Client: The target is the hydrogenase maturation factor HypA from Albidiferax ferrireducens.

Target sequence: MHEMSLAEGVLQLIEDAARKDHFAKVTTVWLEIGQLSGVEPEAMVFCFDAVTRDSVAQGARLEIMTLPGTAWCMACAETVPMAEVFGQCPQCGGYQLQVTGGTEMRVKELEVE

Starting minibinder: QSEAERLIDEFVDELISEARADAPPRNRYPLDFDADTILFIRWLRENADSISPEELRRMQREMMAEVRARRAARQ

Consultant: All the structures and binding outcomes we discuss are computed predictions, not measurements.

Client: What does I16->W + R42->Q do? Binder I16 touches target L13, D16, A17 and K20, and binder R42 forms a salt bridge with target E8.

Consultant: It makes a poorer predicted binder than the start. The tryptophan shifts from target L13 and D16 toward D21, while the glutamine trades the bridge for a hydrogen bond to the backbone of target S5. Either bulk or lost charge could be responsible.

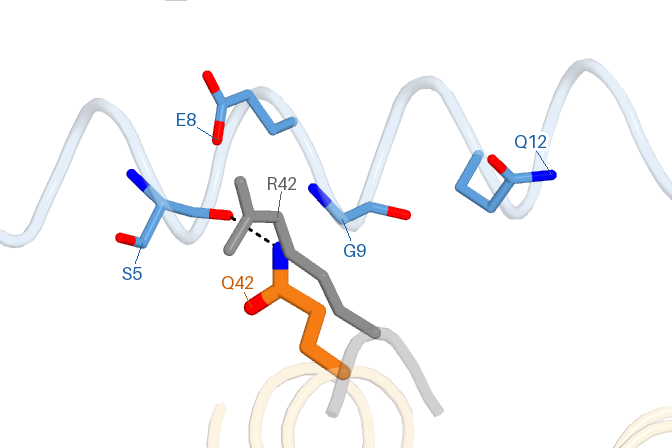
Binder R42->Q, old side chain gray and new orange, with target S5, E8, G9 and Q12 in blue. The close-ups each come from a single predicted structure, whose polar contacts are dashed; some don't hold up in repeat predictions, and the text doesn't count them.

Client: And Y29->I + D32->W? Binder Y29 hydrogen-bonds to target D21, and binder D32 pairs with target R106 and K108.

Consultant: This is a better predicted binder and becomes the running best. The isoleucine gives up that hydrogen bond and touches target F23 and V112. The tryptophan lies against target R106 and K108, whose long hydrocarbon stems may suit a broad ring, though neither change is isolated.

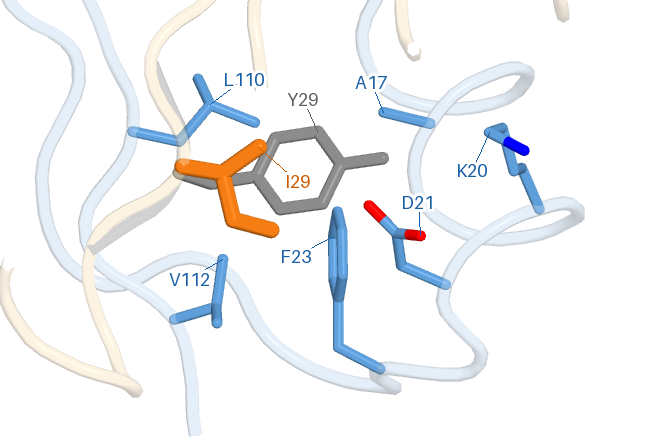
Binder Y29->I near target D21, F23, L110 and V112.

Client: What about P30->R + F33->I? Binder P30 grazes target K108 and E109, while binder F33 rests against target L13.

Consultant: Predicted binding is about level, so the running best stays. The arginine also makes little contact, and the isoleucine still meets target L13, suggesting that this spot needs no aromatic ring.

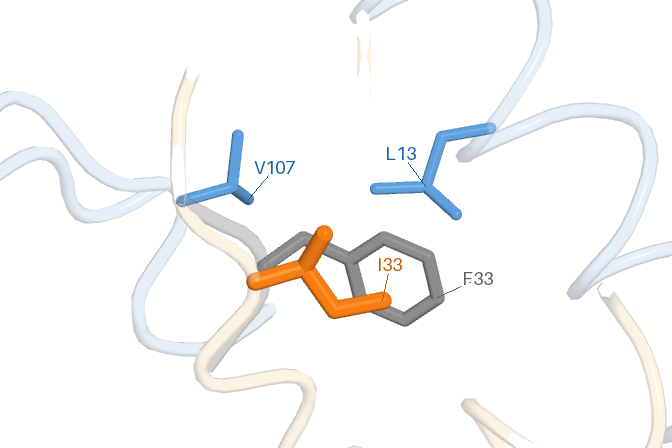
Binder F33->I beside target L13 and V107.

Client: How does I16->N + W32->E fare? The isoleucine sits on the target helix around A17, and the tryptophan covers target R106 and K108.

Consultant: It is a comparable predicted binder and is not kept. The asparagine has no lasting contact, and the glutamate bridges to target K108 but loses that position's backbone hydrogen bonds. The contacts do not explain why these losses cost so little.

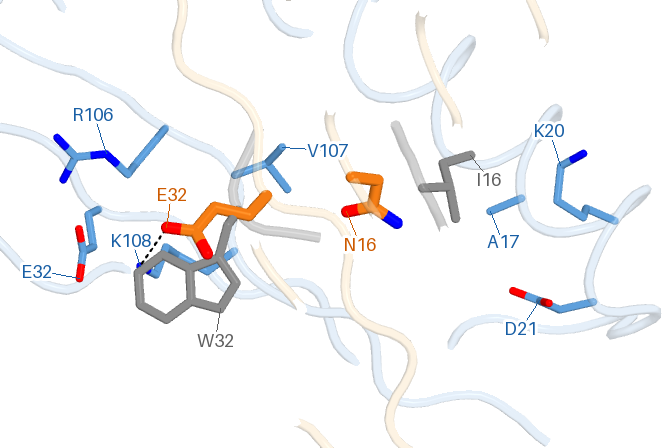
Binder W32->E + I16->N with target A17, K20, R106 and K108.

Client: Take V12->I + L39->I. Binder V12 touches target D16, and binder L39 touches target L6.

Consultant: The variant is neither a better nor a poorer predicted binder, and the running best stands. Each isoleucine keeps its predecessor's partner, so both sites seem to tolerate a small change in nonpolar shape.

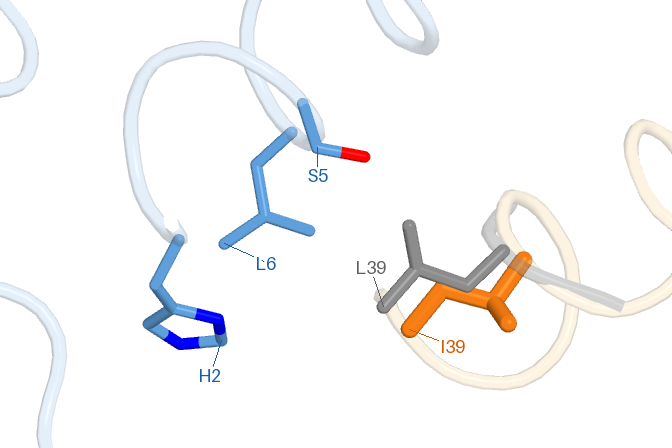
Binder L39->I near target H2, S5 and L6.

Client: What follows from I29->Y + F33->I? Binder I29 meets target F23 and V112, and binder F33 meets target L13.

Consultant: A better predicted binder results, and both changes carry forward. The restored tyrosine touches target A17, F23 and L110 and hydrogen-bonds to D21, while binder I33 keeps its contact with target L13. Tyrosine plausibly suits a nonpolar patch bordered by an acid, which hints that the earlier gain came from D32->W.

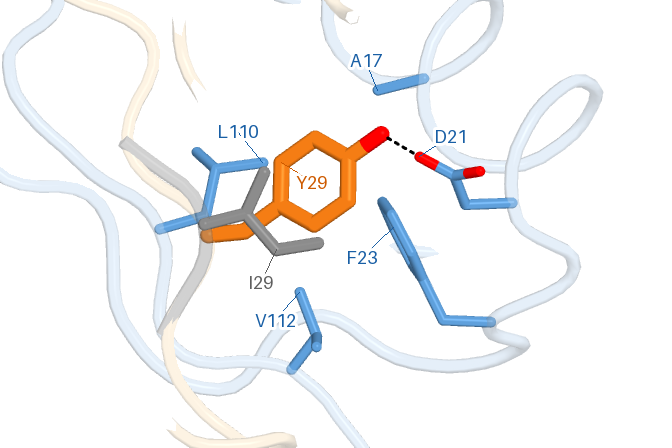
Binder I29->Y among target A17, D21, F23 and L110.

Client: Consider I16->D + N27->H + A35->L. Binder I16 lies against the target helix, while binder N27 and A35 make backbone hydrogen bonds with target V112 and M105, respectively.

Consultant: That is a far poorer predicted binder. It has no reliable placement on the target, so there are no contacts to interpret. An aspartate near target D16 might be repelled, or leucine might crowd target M105, but both are guesses.

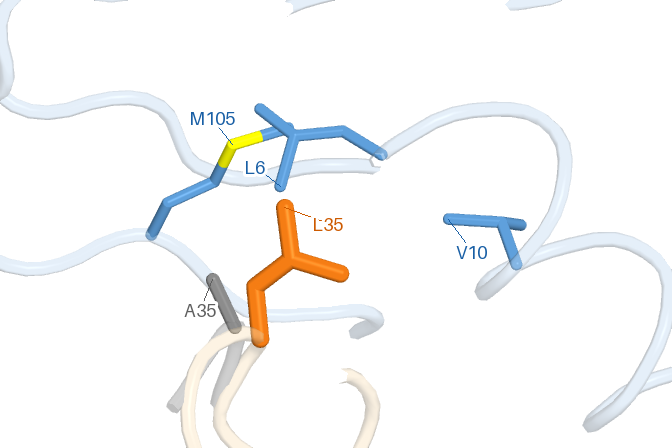
Binder A35->L with target L6, V10 and M105.

Client: And P30->R + T37->V? Binder P30 only skims target K108 and E109, and binder T37 has no consistent target partner.

Consultant: The pair gives a poorer predicted binder. Neither new side chain engages the target much. Binder W32 loses contact with target R106, and binder R74 comes near that like charge, but the link to these changes is unclear.

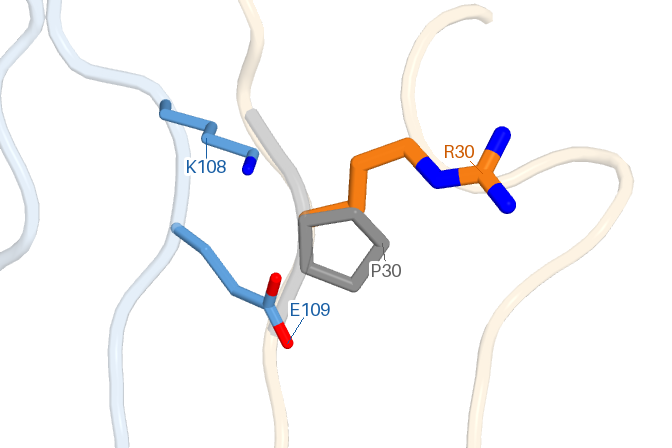
Binder P30->R beside target K108 and E109.

Client: What of R28->K + R45->W? Binder R28 lies across target W30, E109 and E111, and binder R45 pairs with target D16.

Consultant: Predicted binding is much poorer. The lysine bridges to both glutamates but leaves target W30, and the new tryptophan merely brushes target Q12. Binder W32 also loses its backbone hydrogen bonds. Both arginines may matter, one for its flat end against a ring and the other for its charge.

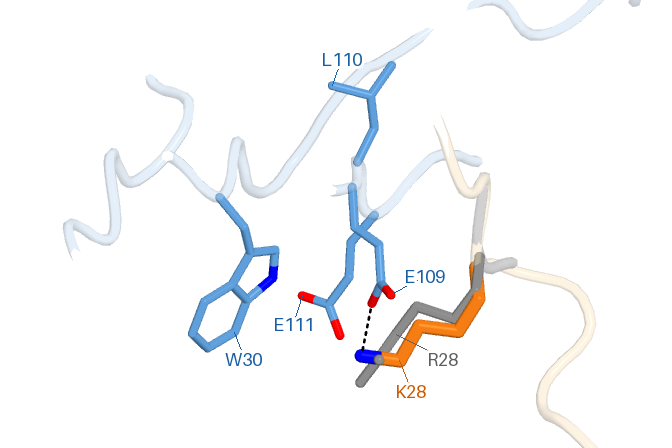
Binder R28->K near target W30, E109 and E111.

Client: How about S17->N + D34->S + R42->H? Binder S17 hydrogen-bonds to target K20, while binder D34 and R42 bridge to target R106 and E8, respectively.

Consultant: This variant is a far poorer predicted binder. The asparagine keeps the hydrogen bond, but the serine and histidine scarcely reach the target, and the backbone pairing of binder W32 disappears. Losing the salt bridges is a likely cause, though their shares cannot be separated.

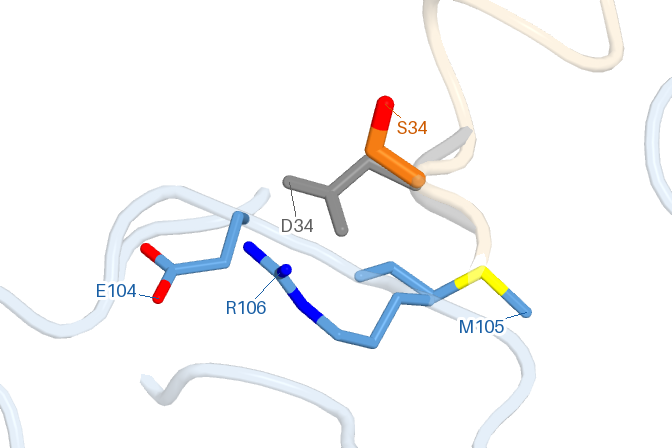
Binder D34->S with target E104, M105 and R106.

Client: Now L31->M + A35->I. Binder L31 nestles against target L13, V107 and L110, and binder A35 against target M105.

Consultant: It comes out a poorer predicted binder, although the methionine adds contact with target E109 and the isoleucine with target L6. The contacts leave this largely unexplained; perhaps the new shapes fit less comfortably beside the paired backbones.

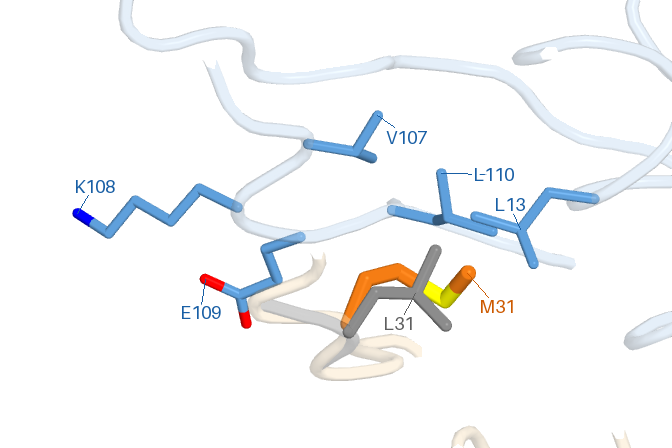
Binder L31->M among target L13, V107, E109 and L110.

Client: What happens with A21->P + P30->R + M64->L? Binder A21 and M64 have no regular target contact, and binder P30 just reaches target K108 and E109.

Consultant: Together they make a better predicted binder, the new running best. The arginine now rests against target E109, and binder N27 engages target V112 more closely. The proline and leucine stay off the interface and might help by shaping the binder's fold. P30->R brings no gain in its earlier combinations, so it cannot take sole credit.

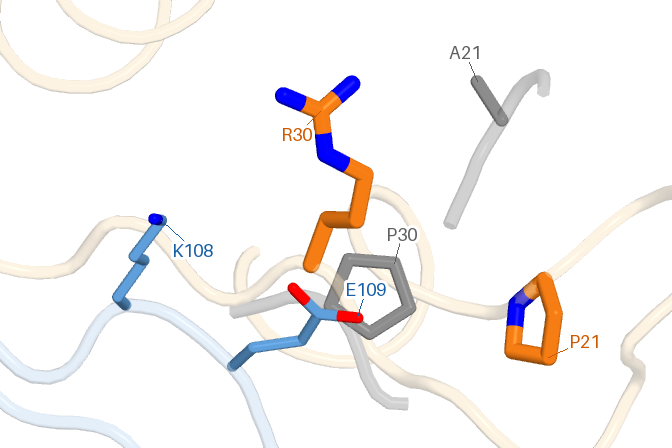
Binder P30->R + A21->P, with target K108 and E109.

Client: And L31->I + D34->E? Binder L31 now touches target V107 and L110, and binder D34 pairs with target R106.

Consultant: Here we get a much poorer predicted binder. Both positions keep their partners, and the isoleucine adds target L13, but binder N27 loosens its hold on target V112. Branching next to the backbone may disturb the strand, although the local contacts do not explain so large a drop.

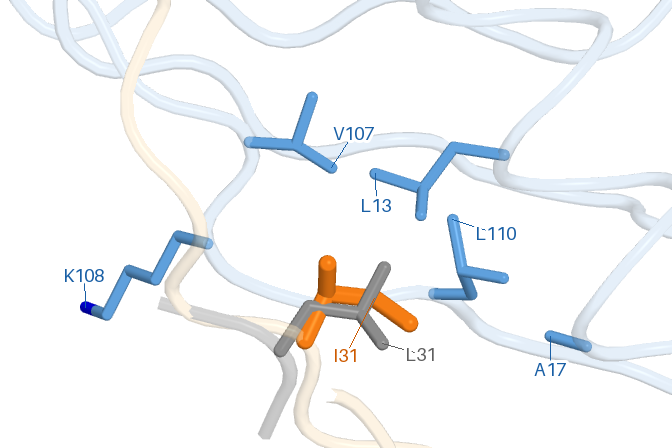
Binder L31->I near target L13, V107 and L110.

Client: What does D13->L + Y29->M give? Binder D13 touches target K20, and binder Y29 meets target D21, F23 and V112.

Consultant: It is a poorer predicted binder than the running best. The leucine still touches target K20. The methionine finds target A17, F23 and L110 but loses the hydrogen bond to D21, which may contribute.

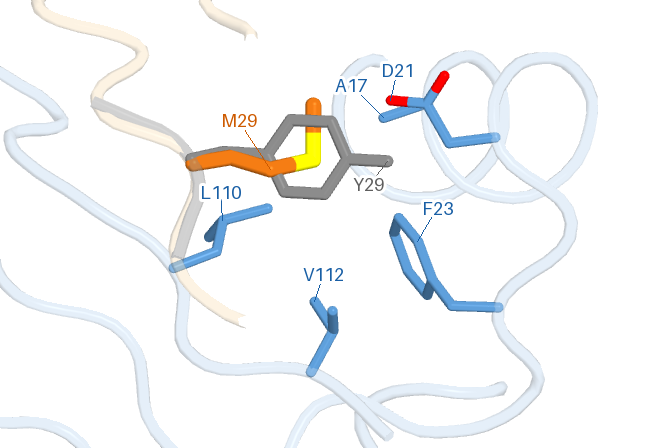
Binder Y29->M with target A17, D21, F23 and L110.

Client: Then Y29->F + I33->V? The tyrosine hydrogen-bonds to target D21, and the isoleucine leans on target L13.

Consultant: These small changes yield a far poorer predicted binder. The phenylalanine keeps the ring contacts but has no hydroxyl for target D21, and the valine still reaches target L13 with less bulk. The missing bond, a looser fit or both could account for it.

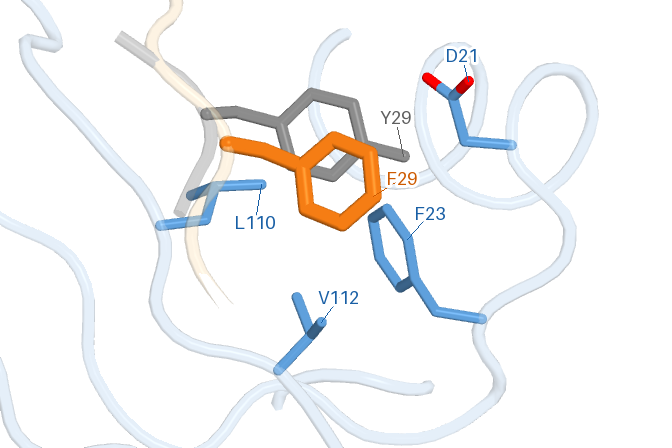
Binder Y29->F beside target D21, F23 and V112.

Client: How does Y29->W + D34->E + R42->Y compare? The old residues make polar contacts with target D21, R106 and E8, in that order.

Consultant: As a predicted binder it is much poorer. The tryptophan still hydrogen-bonds to target D21 and the glutamate still bridges to target R106, while the new tyrosine offers target E8 a hydrogen bond in place of a salt bridge. Lost charge and larger rings are plausible causes.

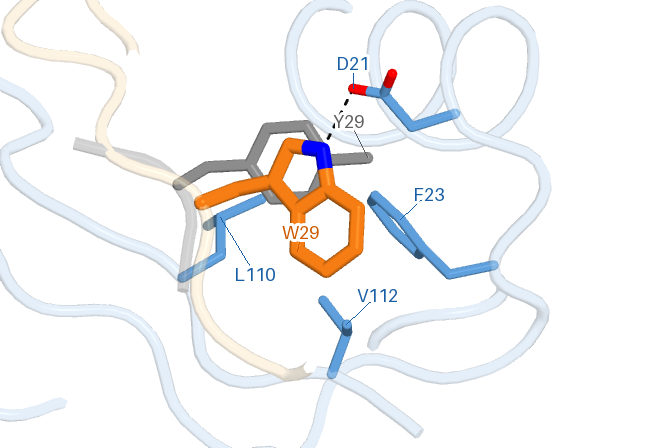
Binder Y29->W near target D21, F23 and V112.

Client: Consider R28->P + D34->E + I38->M. Binder R28 spans target W30, E109 and E111, binder D34 pairs with target R106, and binder I38 touches target G9.

Consultant: This is a similar predicted binder, so the running best holds. The proline loses the arginine's salt bridges, while the methionine reaches target V10, L13, M105 and V107, possibly compensating. The glutamate keeps its bridge, and the level result suggests D34->E need not be the cause of the earlier drops.

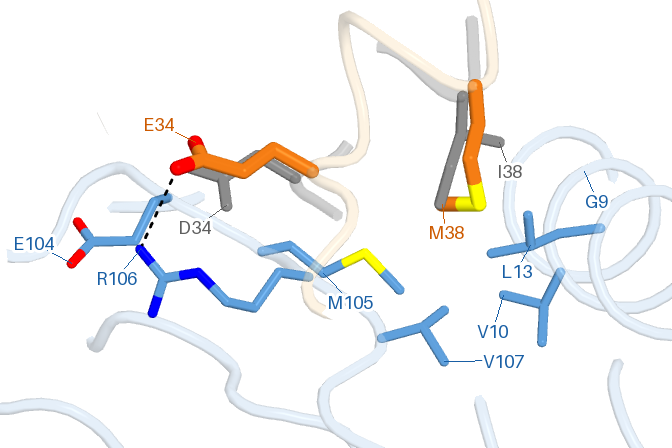
Binder I38->M + D34->E with target V10, L13, M105, R106 and V107.

Client: And W32->D + R42->E? Binder W32 lies over target R106 and K108, and binder R42 bridges to target E8.

Consultant: The result is a poorer predicted binder. The aspartate keeps the backbone pairing and bridges to target K108 but leaves R106. The glutamate contacts target G9 and loses E8. Removing the ring and reversing the charge may both contribute.

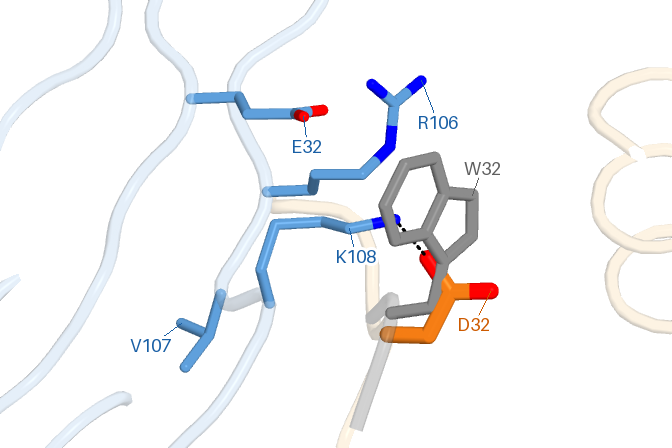
Binder W32->D beside target R106, V107 and K108.

Client: Which design is best overall?

Consultant: The one carrying A21->P + P30->R + D32->W + F33->I + M64->L. It is a far better predicted binder than the start, with a confidently modelled interface.

Final sequence: QSEAERLIDEFVDELISEARPDAPPRNRYRLWIDADTILFIRWLRENADSISPEELRRMQREMLAEVRARRAARQ

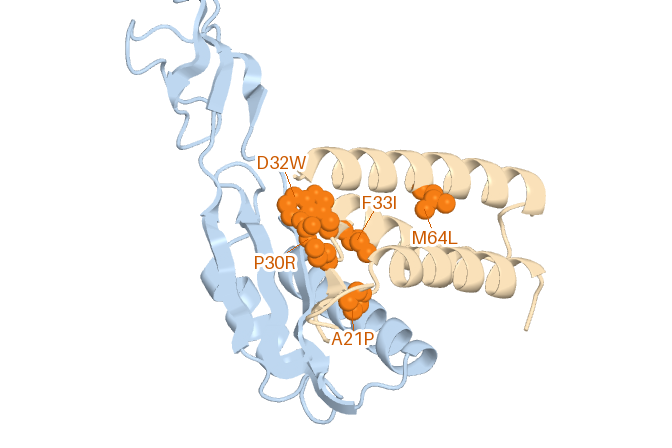
The whole final complex, with the target pale blue, the binder pale orange and side chains that differ from the start as orange spheres.

Client: So what does this target want from a binder?

Consultant: The predictions favor an extended stretch, binder positions 27 to 35, whose backbone pairs with the target strand from M105 to V112. Along it they favor arginine at 28 against target W30, E109 and E111, and tyrosine at 29, offering a ring to target F23 and a hydroxyl to D21. They also favor leucine at binder 31 against target V107 and L110, tryptophan at 32 over target R106 and K108, isoleucine or phenylalanine at 33 against target L13, an acid at 34 facing target R106, and a small alanine at 35.

On the binder's helices, the favored pattern is arginine at 42 and 45, facing target E8 and D16, with nonpolar side chains at binder 12, 16, 38 and 39, where some variation is tolerated.

The predictions argue against removing the positive charge at binder 42, replacing leucine at 31, enlarging 35, or putting phenylalanine, methionine or tryptophan at 29. Because every variant combines changes, these preferences are inferences, and extra contacts alone do not make a better predicted binder.